The target is an S4 domain-containing protein from Erythrobacteraceae.

Target sequence: MRIDKLLWQLRLTRSRSLAHGLVEAGHVRRNGTRVVRASQDVAIGDTLTIPLPGGVRVIELVAYPVRRGPPAEARACYRALDPHPVRGIAAGEDQPPERGHP

Starting nanobody, numbered sequentially rather than by an antibody scheme: QVKLQESGGGLVQPGGSLRLSCASSVPISSLIVMGWYRQAPGKQRELVAGIYSIGDTLYADSVKGRFTISRDDAKNTVFLQMNSLTTEDTAVYYCNALDYDGDNPVFYWGQGTQVTVSS

Folding the sequences together gives this model.
């Protein structure tokens, strides 16, 4: 399934054009490797890294979504891996609280 | 290394407005996403708004319709326009940015600016 449609159907982005833009800008990684085309196929078992304003999402795809359904339907299609506690670098602060969780 | 500096915090009456600025030491067009978080006393830091390098925006439900995030790439600055403020908006507001450092995503944080909404 192509990655831009997948991200949108999983509700990881609000629109397909945002998913397309993030992938084409090189911000999304598949199995640790930068994705260069929004048409990149994603297989079940693949790990995706998606940088979002609320934090970096790391997921494992466990099923293909059949549509952009309610949030619970989307969450059933992937396993959230441990949110990467991305270490913050701040002026005067060594390790501030993580994204969405101070 | 990305350095972020907030400004524009202060004391404001309920119903008032305030505009926060976050200046970046690097071009903001090169960052994956920038955003604003806030932390009220005794509470966890929460996302307020975010803006992607491609221009798309995100807001917390509690601020939708009242706050607007925007950017000026020429000034390397992200703004948060805060309207219709209430005492519930009283917090330290932090600017942040996300970018890759090599293969690892890294958040960069400002030192924060105090916003106090009080009559």
């Amino acid at each position: 399934m192509r990655i831009d449609k997948l991200l949108w159907q999983l509700r990881l982005t609000r629109s397909r054009s945002l998913a397309h833009g993030l992938v084409e800008a090189g911000h999304v990684r598949r199995n640790g490797t930068r994705v260069v085309r929004a048409s990149q196929d994603v297989a079940i078992g693949d790990t995706l890294t998606i940088p979002l304003p609320g934090g970096v999402r790391v997921i494992e795809l466990v099923a293909y979504p059949v549509r952009r359904g309610p949030p619970a339907e989307a969450r059933a299609c992937y396993r959230a891996l441990d949110p990467h506690p991305v270490r913050g670098i701040a002026a005067g602060e060594d390790q501030p609280p993580e994204r969405g969780h101070p | 290394q990305v350095k972020l500096q907030e400004s524009g915090g202060g004391l404001v009456q309920p119903g008032g407005s305030l505009r926060l600025s976050c200046a970046s030491s690097v071009p903001i067009s090169s960052l994956i996403v920038m955003g604003w978080y806030r932390q009220a006393p005794g509470k966890q830091r929460e996302l307020v708004a975010g803006i992607y390098s491609i221009g798309d925006t995100l807001y917390a439900d509690s601020v939708k319709g009242r706050f607007t995030i925007s950017r000026d790439d020429a000034k390397n600055t992200v703004f948060l326009q805060m309207n219709s403020l209430t005492t519930e908006d009283t917090a330290v507001y932090y600017c942040n940015a996300l970018d890759y450092d090599g293969d690892n995503p890294v958040f960069y944080w400002g030192q924060g600016t105090q916003v106090t909404v009080s009559s």

Every structure and outcome here is a computed view of the interface, not a laboratory measurement.

## Trial 1: Ile32 and Tyr100

According to the prediction, changing Ile32 to Trp and Tyr100 to Asn makes the binder no better or worse at holding the target. In CDR1, Trp32 still lies against target His27 and Pro51, and adds a contact with Leu22 and a hydrogen bond to the Pro51 backbone. In CDR3, Asn100 trades ring packing against target His27 and Arg29 for hydrogen bonds. Binder Ser53 and Asp103, however, lose their polar links to those same residues, so gains and losses may cancel. The starting design remains the incumbent, the best so far, on which the next trial is built.

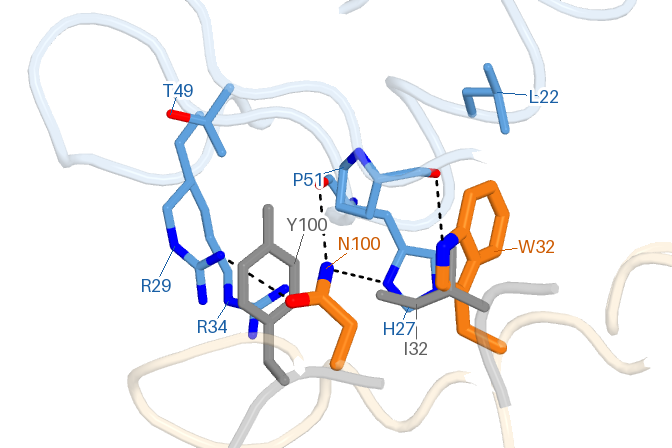
Ile32 to Trp and Tyr100 to Asn near target Leu22, His27, Arg29 and Pro51, with old side chains gray, new ones orange and target residues blue. These views use one predicted model apiece and draw its polar contacts as dashes; the text goes by what most predictions agree on, which may be fewer bonds.

## Trial 2: Gly102

The Gly102 to Arg variant is predicted to keep the affinity of the incumbent. Either residue hydrogen-bonds to target Arg29 through its backbone, and the long new side chain finds no partner, which probably explains the tie. The replacement is dropped.

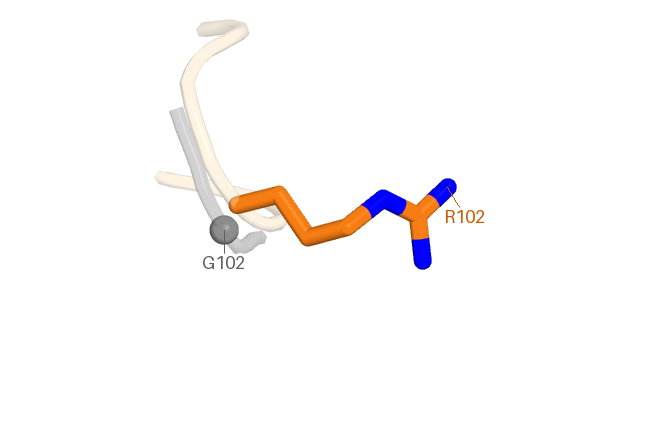
Gly102 to Arg, with no target residue near enough to draw.

## Trial 3: Tyr108

The Tyr108 to Phe variant is expected to bind about as tightly as the incumbent. Tyrosine rests against target Ile89, whereas phenylalanine makes no lasting contact, suggesting that this interaction contributes little. Tyr108 stays.

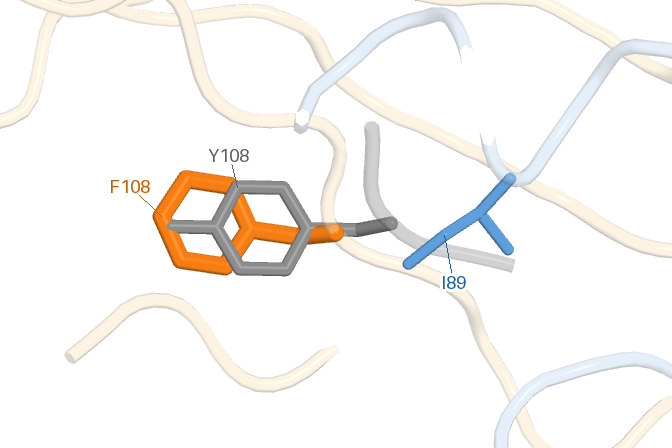
Tyr108 to Phe beside target Ile89.

## Trial 4: Ile32 and Tyr100

The variant with Ile32 to Ala and Tyr100 to Trp shows far better predicted binding. Ala32, though small, still touches target His27 and Pro51. Trp100 preserves tyrosine's hydrogen bond to the target His27 backbone and its packing against His27 and Arg29, while the broader ring also reaches Thr49 and Pro51. The binder resettles: its Val33 gains target Pro51 and Leu52, and its Tyr37 moves a hydrogen bond from the backbone of target Pro53 to that of Gly54.

A small residue at 32 may leave room for a large ring at 100, the reverse of the arrangement in trial 1, although neither replacement is tested alone. The pair becomes the incumbent.

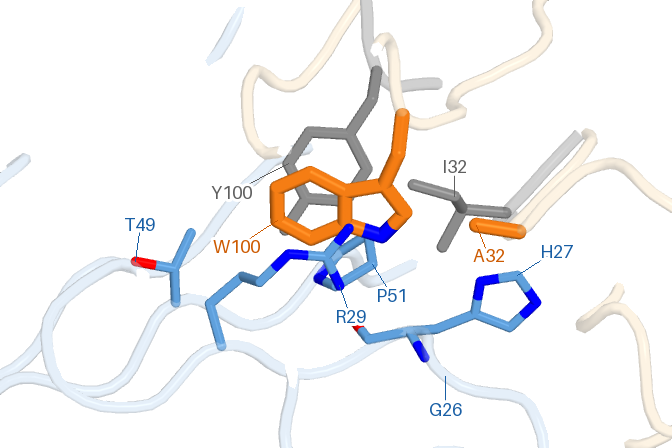
Ile32 to Ala and Tyr100 to Trp with target His27, Arg29, Thr49 and Pro51.

## Trial 5: Ser53 and Ile54

In the prediction, changing Ser53 to Arg and Ile54 to Arg makes the binder far worse at holding the target. In the incumbent's CDR2, Ser53 hydrogen-bonds to target His27, and Ile54 lies against Leu18 and Gly21 of a target helix. The variant cannot be placed reliably, so its contacts are unknown. Two long, positive side chains plausibly fit this close approach poorly, and both are discarded.

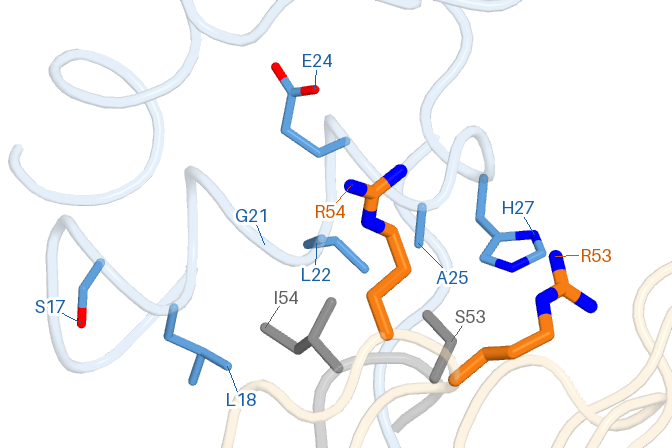
Ser53 to Arg and Ile54 to Arg with target Leu18, Gly21, Ala25 and His27.

## Trial 6: Ile54 and Leu58

With Ile54 to Val and Leu58 to Phe, the binder is predicted to retain roughly the incumbent's affinity. The shorter Val54 keeps target Gly21 but no longer reaches Leu18, and Phe58 meets target Pro53 as leucine does. The binder shifts and picks up CDR3 contacts with target Arg87 and Ile89, to no evident net benefit. Neither replacement is kept.

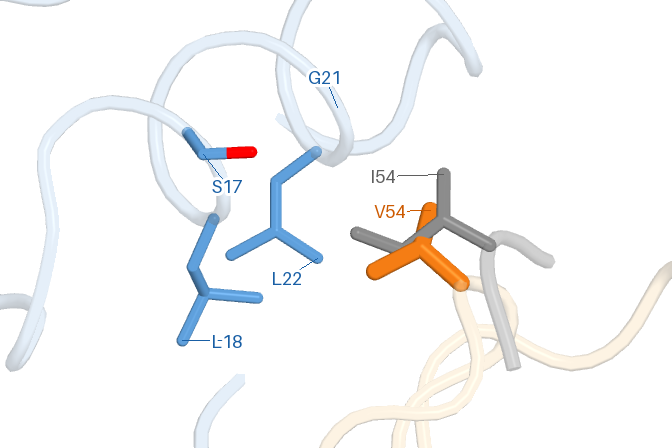
Ile54 to Val beside target Ser17, Leu18, Gly21 and Leu22.

## Trial 7: Leu58

Taken alone, Leu58 to His is expected to give tighter binding than the incumbent's. The binder shifts, but histidine has the same partner as leucine, target Pro53, so the contacts do not explain the gain. Aromatic rings often pair well with proline, yet the variant containing Phe58 brings no improvement, so a ring is probably not the whole reason. His58 joins the incumbent.

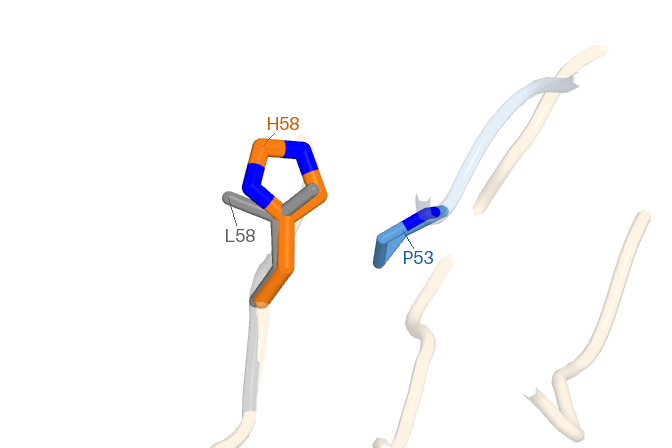
Leu58 to His at target Pro53, with the old binder laid onto the new pose.

## Trial 8: Ser53 and Ile54

The variant with Ser53 to Arg and Ile54 to Val shows much poorer computed binding. Arg53 lies against target Ala25 instead of hydrogen-bonding to His27, and Val54 loses target Leu18. Further away, binder Val33 and Trp100 release target Pro51, and binder Leu47 releases target Gly54. Since Val54 is tolerated in trial 6, arginine is the likelier cause. The incumbent stands.

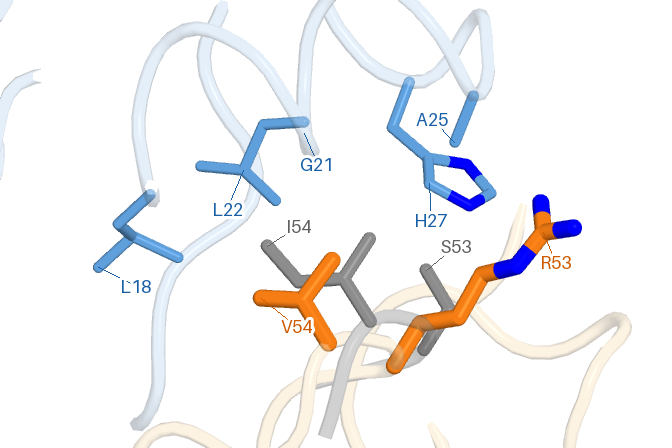
Ser53 to Arg and Ile54 to Val with target Leu18, Gly21, Ala25 and His27.

## Trial 9: Tyr52

As modelled, Tyr52 to Val leaves the binder worse at holding the target. Tyrosine spans two nonpolar target patches, Leu18 and Leu22 on the helix and the Leu52–Pro53 segment. Valine reaches only the second. The binder shifts, exchanging several packing contacts and losing the hydrogen bond from its Tyr37 to target Gly54. The ring's reach appears to matter, and Tyr52 is retained.

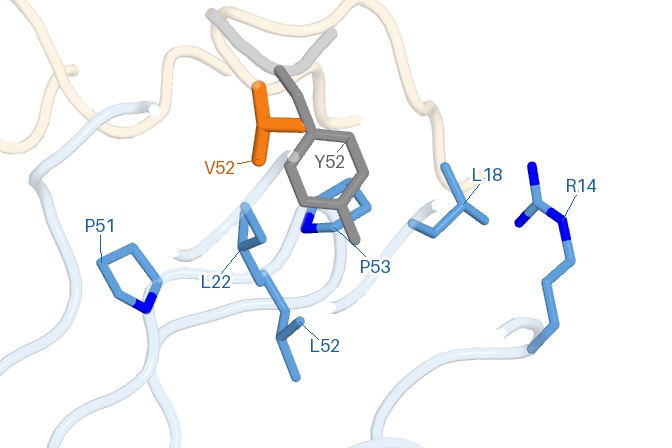
Tyr52 to Val among target Leu18, Leu22, Leu52 and Pro53.

## Trial 10: Leu98 and Asp103

The variant with Leu98 to Arg and Asp103 to Ile is predicted to lose a great deal of affinity. In the incumbent, Leu98 covers target Pro51, Gly55 and Val56, and Asp103 forms a salt bridge with target Arg29. No dependable arrangement emerges for the variant. Putting a charge on a nonpolar patch and removing a charge pair could each be costly, and the pair is set aside.

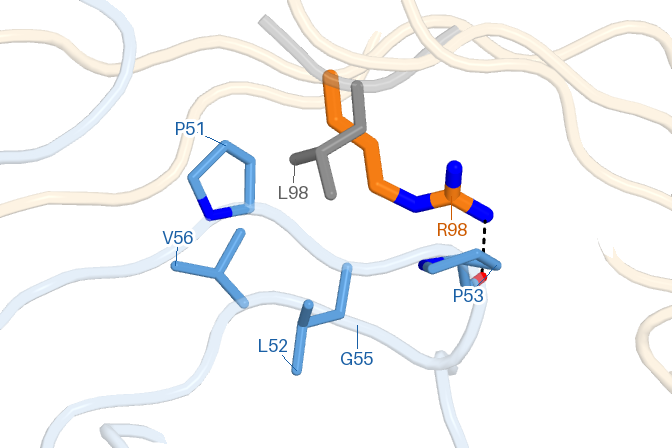
Leu98 to Arg near target Pro51, Gly55 and Val56.

## Trial 11: Leu31 and Ser53

With Leu31 to Phe and Ser53 to Arg, the nanobody is expected to bind far less tightly than the incumbent. Residue 31 only grazes target His27 in either form. Arg53 again forfeits serine's hydrogen bond to His27, and binder Leu98 loses target Gly55. All three variants with Arg53 fare badly, which points to that replacement without isolating it. The incumbent is unchanged.

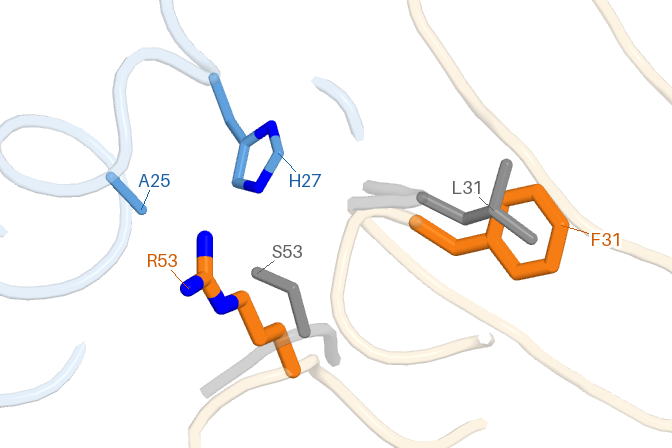
Leu31 to Phe and Ser53 to Arg with target Ala25 and His27.

## Trial 12: Tyr52 and Asp103

The variant with Tyr52 to Leu and Asp103 to Asn shows poorer predicted binding. Leucine, like valine, misses target Leu18 and Leu22, and the binder's Tyr37 again loses its hydrogen bond. Asn103 exchanges the salt bridge with target Arg29 for hydrogen bonds to that residue and to the target backbone at Gly32 and Arg34. The resemblance to trial 9 implicates position 52, though the missing charge may contribute. Neither replacement is adopted.

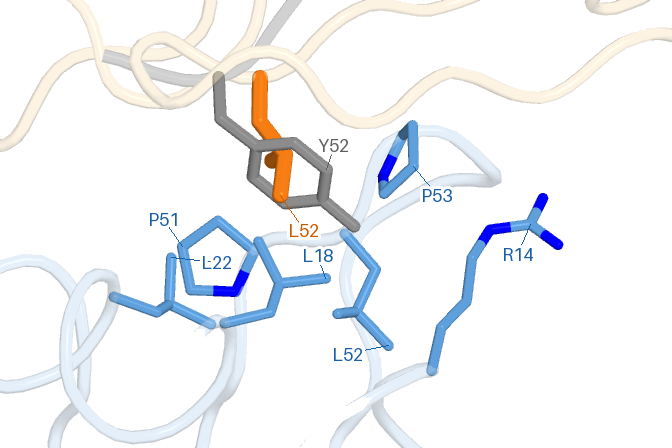
Tyr52 to Leu among target Leu18, Leu22, Leu52 and Pro53.

## Trial 13: Tyr52 and Trp100

According to the prediction, changing Tyr52 to Glu and Trp100 to Pro greatly weakens the binder's hold. The variant has no trustworthy position on the target. It lacks two broadly packed rings, with a charge at a nonpolar site in place of one and a backbone-restricting proline in place of the other. Either could be responsible, and the incumbent keeps both rings.

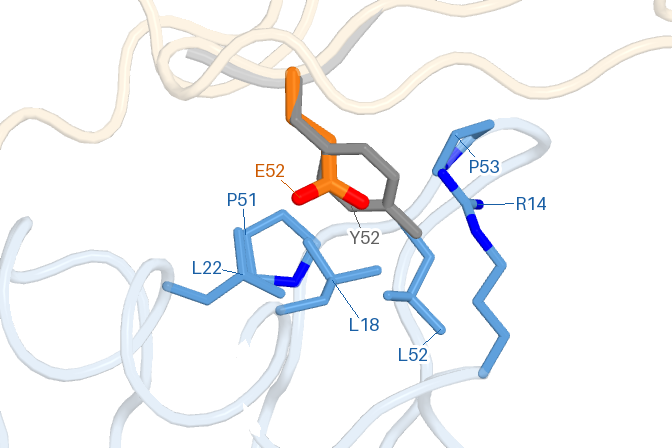
Tyr52 to Glu near target Leu18, Leu22, Leu52 and Pro53, with the variant laid onto the earlier design's pose.

## Trial 14: Ser30

The Ser30 to Asp variant is computed to keep about the same affinity. Both residues merely brush target His27, so the added charge presumably has little to act on. Ser30 stays.

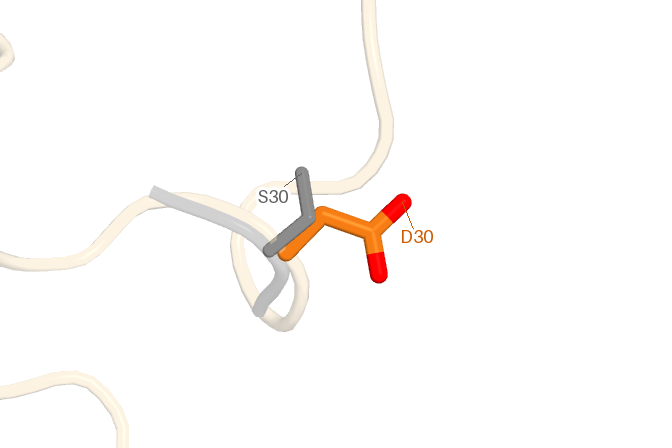
Ser30 to Asp, with no target residue close enough to show.

## Trial 15: Tyr52 and Asp101

The variant with Tyr52 to Phe and Asp101 to Pro is expected to bind much less tightly than the incumbent. Phe52 keeps all of tyrosine's packing partners, and Pro101 gives up only a glancing contact with target Arg87. The binder shifts, however: its Trp100 loses packing against target His27, its Asp103 loses the salt bridge with Arg29, and its Leu47 leaves Gly54. Proline may distort CDR3, although a role for the missing tyrosine hydroxyl cannot be excluded. Both replacements are dropped.

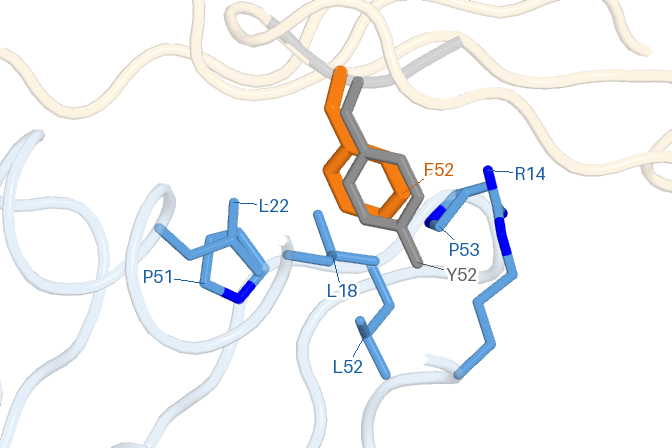
Tyr52 to Phe among target Leu18, Leu22, Leu52 and Pro53.

## Trial 16: Pro105 and Phe107

The variant with Pro105 to Leu and Phe107 to His shows better modelled binding. Leu105 keeps target Val56 and exchanges Val86 for Pro51. His107 only skims target Gly55, giving up phenylalanine's packing along the target's C-terminal stretch and its backbone hydrogen bonds with Arg87 and Ile89. As the binder shifts, its Trp100 also loses packing against target His27 and Pro51.

Leucine may cover the Pro51–Val56 patch well, but the contacts, mostly losses, do not readily explain the gain, and neither replacement can be credited separately. Both enter the incumbent.

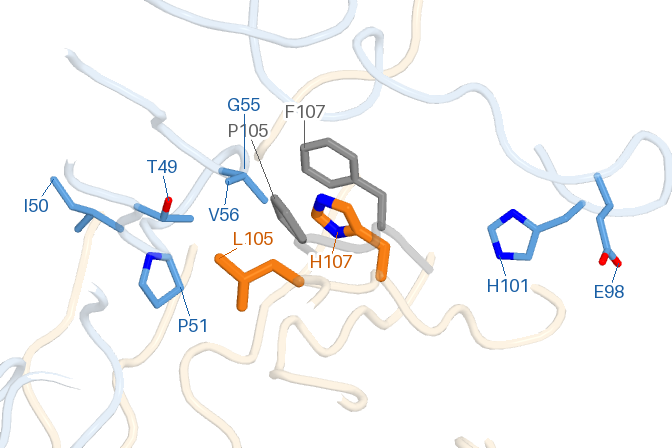
Pro105 to Leu and Phe107 to His with target Pro51, Gly55, Val56, Glu98 and His101.

## What the target favors

The best design carries Ala32, His58, Trp100, Leu105 and His107. It is predicted to bind far better than the starting nanobody, through a confidently modelled interface.

Final sequence: QVKLQESGGGLVQPGGSLRLSCASSVPISSLAVMGWYRQAPGKQRELVAGIYSIGDTHYADSVKGRFTISRDDAKNTVFLQMNSLTTEDTAVYYCNALDWDGDNLVHYWGQGTQVTVSS

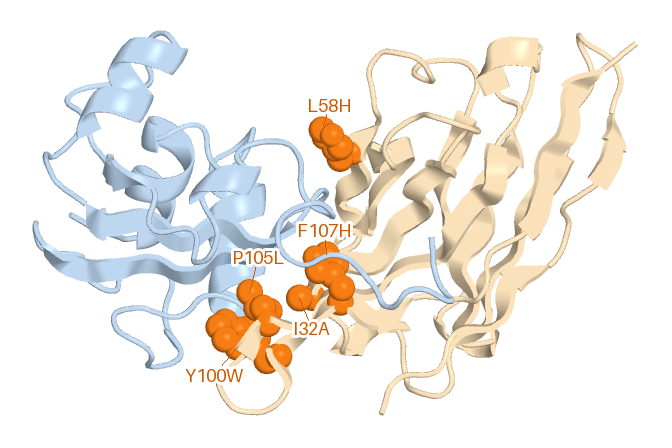
The final complex, with the target pale blue, the binder pale orange and side chains that differ from the start as orange spheres.

The predictions favor a binder that covers the target's nonpolar stretch from Pro51 to Val56, here with Ala32, Val33, Leu47, Leu98 and Leu105, while binder Tyr37 hydrogen-bonds to its backbone. They prefer histidine at binder position 58, a small residue at 32 paired with tryptophan at 100, and leucine at 105 paired with histidine at 107. Position 52 is best served by tyrosine, whose ring links that stretch to the target helix. Around this core, the favored design keeps a small hydrogen-bonding residue at 53 for target His27, and aspartates at 56 and 103 for target Arg14 and Arg29, although neither salt bridge is tested alone.

The predictions disfavor shorter aliphatic side chains at 52 and, on the evidence of paired replacements, arginine at 53, charges at 52 or 98, and proline at 100 or 101. The replacements tried at 30, 102 and 108 make little difference, and extensive contact with the target's C-terminal stretch appears dispensable.